The target is 6-carboxy-5,6,7,8-tetrahydropterin synthase.

Target sequence: MWEISKEFDFCYGHRVWSQSLNIEFSLDGCLMCRHLHGHQGKVIVYLKSDKVKDGMVTDFKHLNWFKKFLDDILDHKFIIDINDPLFSTLLPMIDKKDLIDFEEGYKTVNLKGFQNELLELYESYIIVNFVPTSENISEWLLKIVQEKMNKIDVKVSKIEFLETPKSKSTFYARS

Starting binder: GPATLSNEEIADIQLQVIRSRKRRGKGDFSNPHNLGDLLDEILARLEVELRAAERRQRREERRRQ

Here is the predicted structure of the unmutated complex.
Amino acid sequence: MWEISKEFDFCYGHRVWSQSLNIEFSLDGCLMCRHLHGHQGKVIVYLKSDKVKDGMVTDFKHLNWFKKFLDDILDHKFIIDINDPLFSTLLPMIDKKDLIDFEEGYKTVNLKGFQNELLELYESYIIVNFVPTSENISEWLLKIVQEKMNKIDVKVSKIEFLETPKSKSTFYARS
Amino acid sequence: GPATLSNEEIADIQLQVIRSRKRRGKGDFSNPHNLGDLLDEILARLEVELRAAERRQRREERRRQ
């Protein structure tokens, strides 16, 4: 069994909400500002195989698409859950049925009819259907990578996601 | 019922905050802290406006009694 890995960077914001935090969100504090975080994130993709071809598990260039995905889609975006209680507050002019779906499991705002600085804000959102914790993001990214790498019969072993240099979440592929 | 802001009022507040931050040189969203700070300021401003709407609603209810 061989395992190889490659490291990627992107920066993002996210809002982590929970049904259990209602007691902490009294009007005596800045209730609406909690869990709005920006990060310089790091993603490490681990690939595995029982065999090597030409001495390699795979060519690392087969992960260039993932670098492009991070750079073009996720980098400098705010990740928000479609079920976030503040969704309609943060996206007041947006009908959820008009969101644009992508096969990777995220949605974007349909920007038709927006101009000026609101366009800039609304194009900065990436909409998901899970609470965007580091745990859930790592699982999501593994599914994206595995779906793509299946096309060339390369197995993903795990994804490590570091929100900070000292904070890591790991999601292991199931078999 | 509880005081609310219309979607148009919320969008107008968002626009005001974005433009204010750009005038202050804080509109570079390539830094994720600037994007987070923008959203924090929007939410703080919306909380202020919601509280003001609540005060107006209570004054109107008192006048009807």

Every structure here, and every gain, loss or lack of change in binding, is a computed estimate rather than a measurement.

## Variant 1: Ala11

The binder takes valine in place of Ala11, a first-helix residue resting against the target's Met93. Predicted binding is essentially unchanged, so the starting design remains the parent, on which the next variant is built. Valine keeps Met93 and reaches the target's Leu118, suggesting room for a larger side chain but little reward for it.

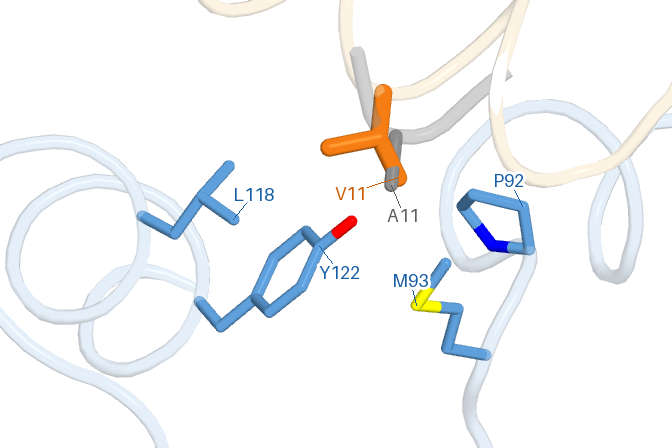
Valine in place of Ala11 near the target's Met93 and Leu118, with the old side chain gray, the new one orange and target residues blue. The close-ups each come from a single predicted structure, whose polar contacts are dashed; only those that persist from model to model count as bonds in the text.

## Variant 2: Leu43

Aspartate goes in place of Leu43, which projects from the binder's second helix onto the target's Met32, Leu36, Leu86 and Leu90. The calculation disfavors the swap, and the parent stays. No reliable bound arrangement emerges, probably because a carboxylate gives up water in this greasy patch without finding polar partners.

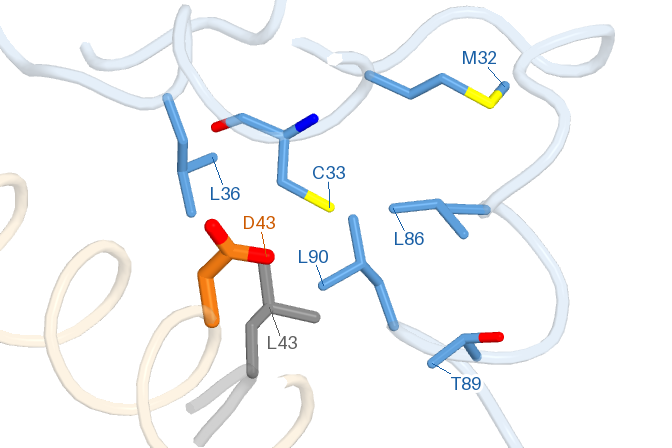
Aspartate in place of Leu43, with the target's Met32, Leu36, Leu86 and Leu90.

## Variant 3: Gln14 and His33

This binder has histidine in place of Gln14 and glutamine in place of His33. Gln14 lies against the target's Pro92 and hydrogen-bonds to its Tyr122 and Leu90 backbone, while His33 only grazes the target's Gly38. Predicted binding is weaker, and neither swap is kept.

The new His14 bonds to the target's Thr89 backbone and touches Leu90 and Pro92, but the original hydrogen bonds are gone. Gln33 remains peripheral. The rigid ring may be unable to bridge the partners that glutamine's amide reaches, though the pairing leaves the cause uncertain.

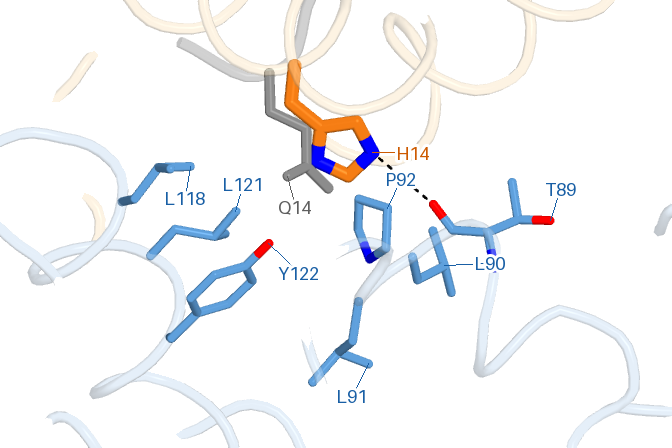
Histidine in place of Gln14, with the target's Thr89, Leu90, Pro92 and Tyr122.

## Variant 4: Asn31 and Leu35

The binder receives aspartate in place of Asn31, a loop residue brushing the target's His76, and arginine in place of Leu35, which sits against the target's Phe78 and Ser124. Together they are predicted to weaken binding sharply, so the parent stands. The model cannot place this variant with confidence. Burying arginine's charge at a largely nonpolar contact is a plausible cause, but the aspartate could contribute.

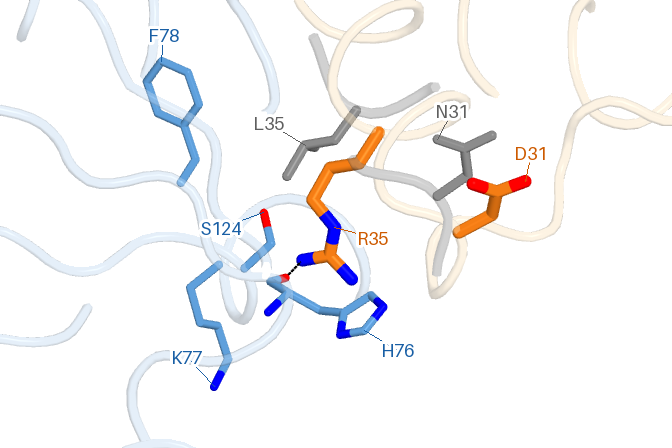
Aspartate in place of Asn31 and arginine in place of Leu35, with the target's His76, Phe78 and Ser124.

## Variant 5: Asn7 and Phe29

Here the binder has proline in place of Asn7 and leucine in place of Phe29. Asn7 touches the target's Pro92 and hydrogen-bonds to its backbone; Phe29, in the loop, leans on the target's Glu120. The modelled interface improves, and this variant becomes the parent.

Pro7 gives up the hydrogen bond and meets the target's Met93, while Leu29 keeps Glu120. Proline may steady the beginning of the first helix, or leucine may fit the loop more comfortably; their effects cannot be separated.

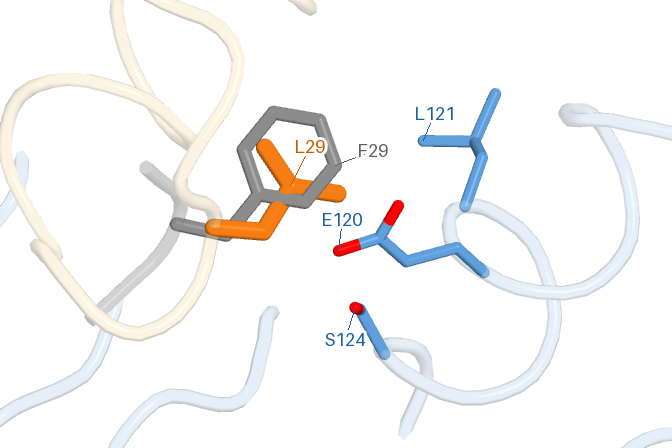
Leucine in place of Phe29, with the target's Glu120, Leu121 and Ser124.

## Variant 6: Lys22 and Leu29

The binder's swaps are arginine in place of Lys22 and proline in place of Leu29. Both old residues meet the target's Glu120, the lysine through a salt bridge, and Lys22 also touches the target's Glu117. The calculation strongly disfavors the pair, which is dropped. No dependable pose appears. Since arginine preserves the charge, suspicion falls more on proline, whose restricted backbone could distort the loop.

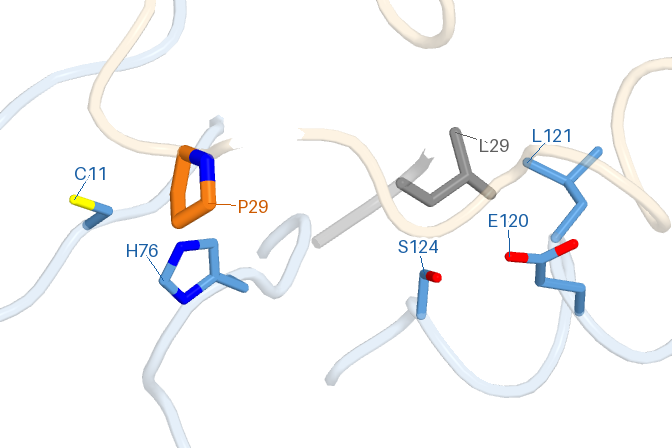
Proline in place of Leu29, overlaid on the parent's pose beside the target's Glu120 and Leu121.

## Variant 7: Arg19 and Leu35

Next come glycine in place of the binder's Arg19, which forms a salt bridge with the target's Glu117, and phenylalanine in place of its Leu35, which contacts the target's Lys77, Phe78 and Ser124. These swaps are predicted to diminish binding and are set aside.

Gly19 makes no lasting contact, although the binder's Lys22 now pairs with Glu117. Phe35 trades Ser124 for the target's His76. Losing arginine's charge, loosening the helix with glycine or accommodating the ring could each be responsible.

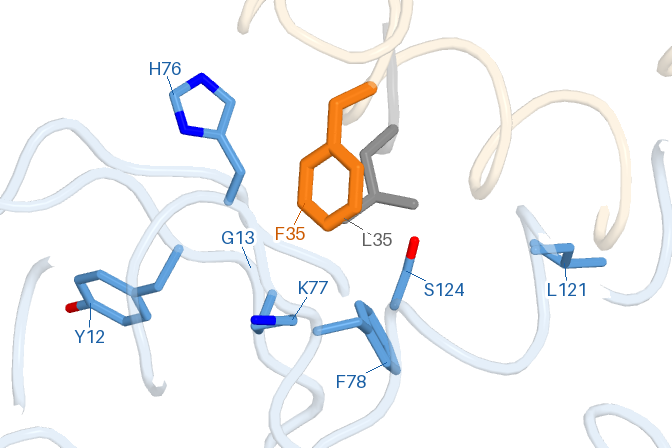
Phenylalanine in place of Leu35, with the target's His76, Lys77, Phe78 and Ser124.

## Variant 8: His33

Glutamine in place of the binder's His33 now appears alone, at a position with no consistent target contact in this parent. Predicted binding holds level, and the parent is retained. Glutamine is equally uninvolved, which points toward His14 as the problem in variant 3, although that variant had a different parent.

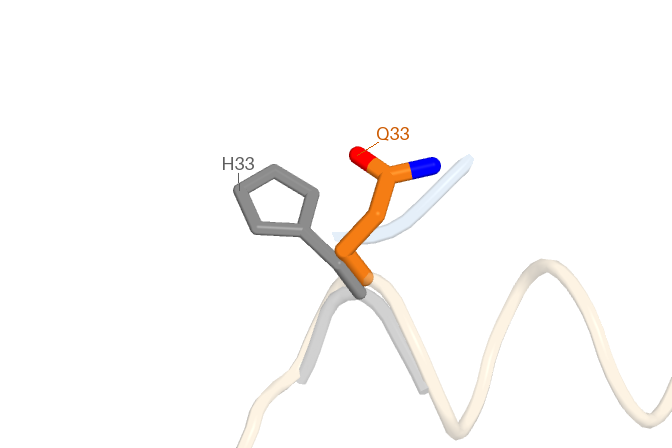
Glutamine in place of His33, with no target residue close enough to draw.

## Variant 9: Ile42

The binder takes threonine in place of Ile42, a second-helix residue that just skims the target's Leu121. The calculation shows no real preference, so isoleucine stays. Threonine makes no sustained contact, and the marginal touch it gives up apparently matters little.

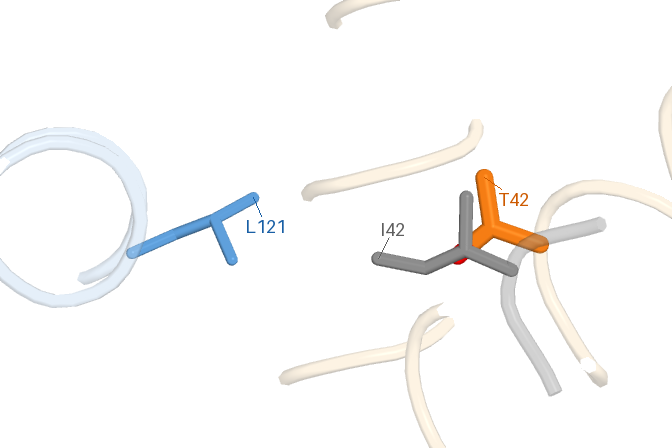
Threonine in place of Ile42, near the target's Leu121.

## Variant 10: Pro7 and Gln14

Asparagine returns in place of the binder's Pro7, which touches the target's Met93. With it comes histidine in place of Gln14, the hydrogen-bond partner of the target's Leu90 and Tyr122. The modelled interface deteriorates, and the parent is kept.

Asn7 regains its bond to the target's Pro92 backbone, while His14 again exchanges glutamine's bonds for one to the Thr89 backbone. The repeat strengthens the case for glutamine, though removing proline may also cost something.

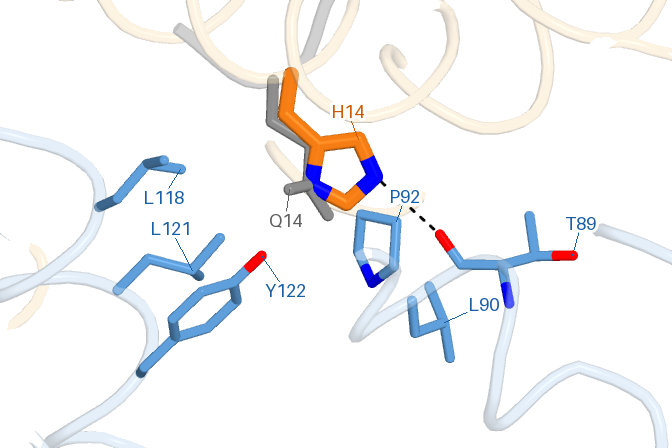
Histidine in place of Gln14, with the target's Thr89, Leu90, Pro92 and Tyr122.

## Variant 11: Gln14 and Leu43

This binder carries glutamate in place of Gln14 and phenylalanine in place of Leu43. The glutamine links the target's Leu90 and Tyr122, and the leucine nestles against its Leu36, Leu86 and Leu90. Predicted binding is far weaker, and both swaps are discarded.

The model finds no convincing placement. Charged glutamate cannot donate a hydrogen bond to a backbone carbonyl as glutamine can, and phenylalanine may crowd the leucine patch. Either could account for the loss.

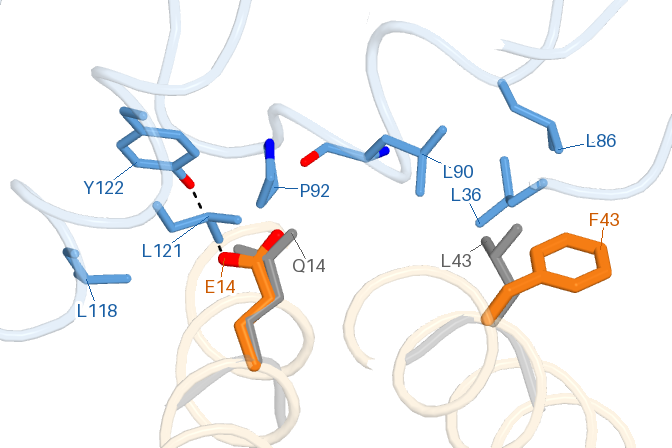
Glutamate in place of Gln14 and phenylalanine in place of Leu43, with the target's Leu36, Leu86, Leu90 and Tyr122.

## Variant 12: Gln14 and Lys22

The binder gets leucine in place of Gln14, with its bonds to the target's Leu90 and Tyr122, and tyrosine in place of Lys22, with its salt bridge to the target's Glu120. The pair is heavily disfavored by the calculation and goes no further. Its pose is uncertain. Leucine's side chain cannot hydrogen-bond and tyrosine lacks positive charge, so the binder probably loses polar anchors at both sites.

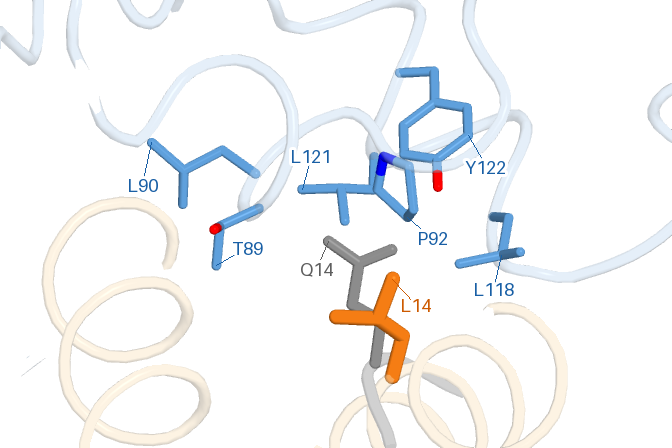
Leucine in place of Gln14, overlaid on the parent's pose with the target's Leu90, Pro92 and Tyr122.

## Variant 13: Leu15 and Gly36

Valine goes in place of the binder's Leu15, which contacts the target's Asn116, Glu117 and Leu118. Alanine goes in place of the binder's Gly36, which scarcely reaches the target's Leu36. The combination is predicted to boost binding and becomes the parent.

Val15 keeps Glu117 and Leu118, while Ala36 settles against the target's Leu36 and His37. Alanine's methyl may fill a gap and stabilize the second helix, though valine could share the credit.

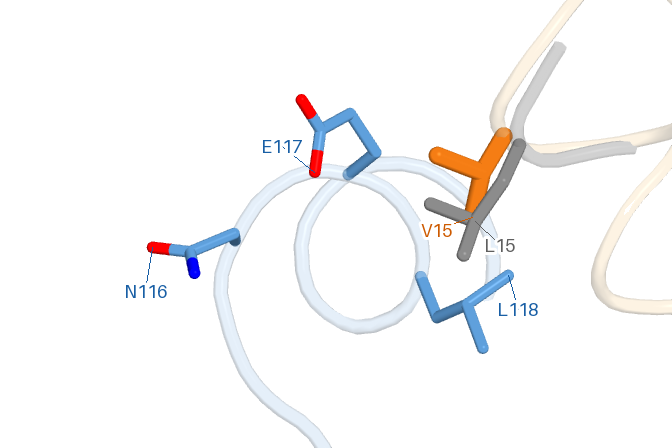
Valine in place of Leu15, with the target's Asn116, Glu117 and Leu118.

## Variant 14: Ile10 and Leu43

The binder now has histidine in place of Ile10, which rests on the target's Pro92, and isoleucine in place of Leu43, which in this parent touches the target's Leu31, Arg34, Leu86 and Leu90. The calculation disfavors this variant, leaving the parent unchanged.

His10 keeps Pro92, but Ile43 retains only Leu90. Isoleucine branches nearer the backbone and may reach less of the patch, suggesting that shape matters alongside hydrophobicity. The more polar histidine may also play a part.

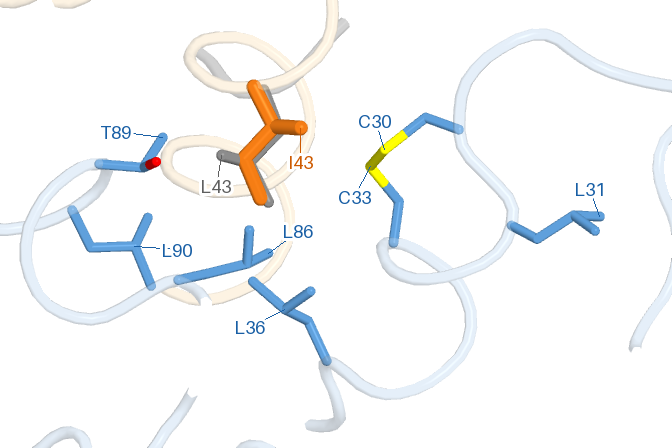
Isoleucine in place of Leu43, with the target's Leu31, Leu86 and Leu90.

## Variant 15: Gln14 and Val15

Neighboring binder positions change, with leucine in place of Gln14 and isoleucine in place of Val15. Besides its hydrogen bonds, Gln14 touches the target's Pro92 and Leu121; Val15 meets its Glu117 and Leu118. The swaps are predicted to weaken binding greatly and are not adopted.

Again the model yields no trustworthy complex. Position 15 has accommodated both leucine and valine, so the loss of glutamine's amide, shared with variant 12, is the likelier cause.

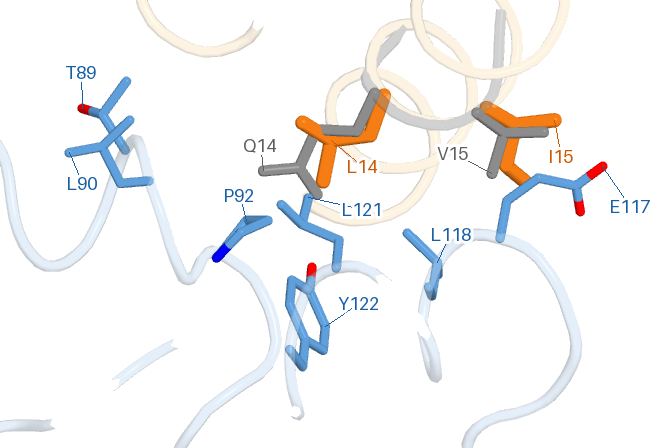
Leucine in place of Gln14 and isoleucine in place of Val15, overlaid on the parent's pose with the target's Leu90, Glu117, Leu118 and Tyr122.

## Variant 16: Pro32 and Leu43

The binder receives glutamine in place of Pro32, which touches the target's Cys11 and Tyr12, and tryptophan in place of Leu43, which occupies the patch around the target's Leu86 and Leu90. The modelled interface deteriorates, so the parent remains.

Gln32 keeps only Cys11 and Trp43 only Leu86, while the binder's Leu35 loses the target's Phe78. The bulky ring may displace the second helix, or removing proline may alter how that helix begins.

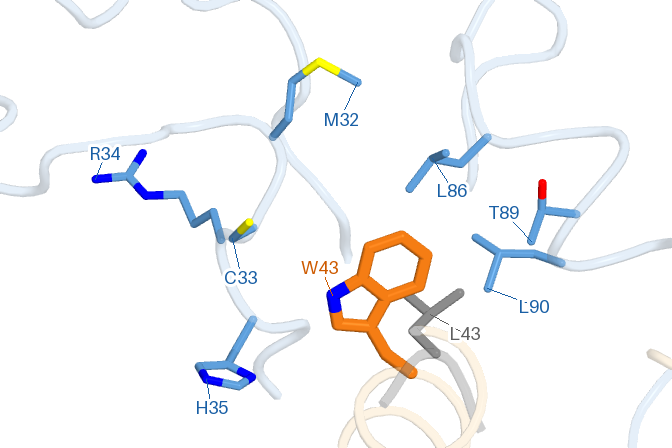
Tryptophan in place of Leu43, with the target's Arg34, Leu86 and Leu90.

## Variant 17: Asn34

The binder takes valine in place of Asn34, a second-helix residue with no persistent target contact. Predicted binding is stronger, and the swap is carried forward. Valine makes no stable contact either. Elsewhere the binder's Leu29 gains the target's Leu121 while other contacts lapse, so the contacts do not clearly explain the gain.

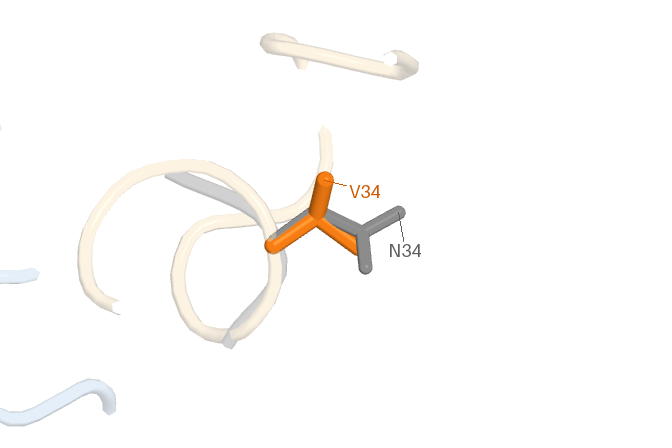
Valine in place of Asn34, with no target residue close enough to draw.

## The resulting binder

Variant 17 is the best overall, with a confidently modelled interface and much stronger predicted binding than the starting design. It carries Pro7, Val15, Leu29, Val34 and Ala36.

Final binder: GPATLSPEEIADIQVQVIRSRKRRGKGDLSNPHVLADLLDEILARLEVELRAAERRQRREERRRQ

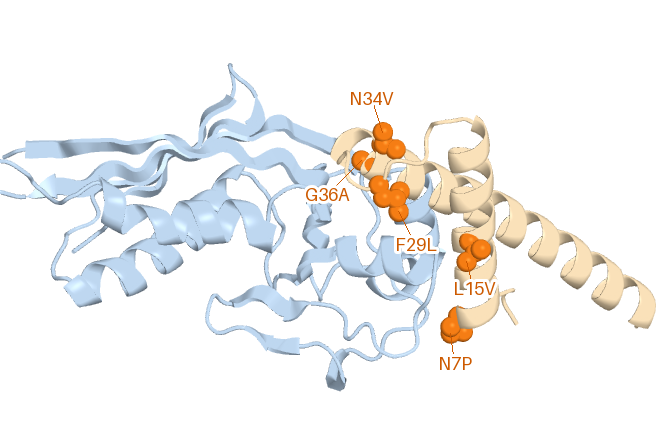
The final complex, with the target pale blue, the binder pale orange and side chains that differ from the start shown as orange spheres.

## What this target wants

On the binder's first helix, the predictions favor glutamine at 14, hydrogen-bonded to the target's Leu90 backbone and Tyr122. Every variant with histidine, glutamate or leucine there fares worse, although each carries another swap. Around it, the binder's nonpolar Pro7, Ile10, Ala11, Val15 and Ile18 cover the target's Pro92, Met93, Leu118 and Leu121. Positive charges at binder positions 19 and 22 complement the target's Glu117 and Glu120.

On the second helix, the predictions favor leucine at 43 against the target's Leu86 and Leu90. Aspartate there is disfavored on its own, and isoleucine, phenylalanine and tryptophan are disfavored in paired swaps. The binder's Leu35 and Leu39 cover the target's Phe78, and a small alanine at 36 fits beside the target's Leu36 and His37. Valine at binder position 34 is favored for unclear reasons, while positions 11, 33 and 42 tolerate the swaps tried.

Overall, the predictions favor aliphatic side chains of the right shape with well-placed polar anchors. They argue against charge in the nonpolar patches and, more tentatively, against bulky rings at binder positions 35 and 43, glycine at 19 and proline at 29.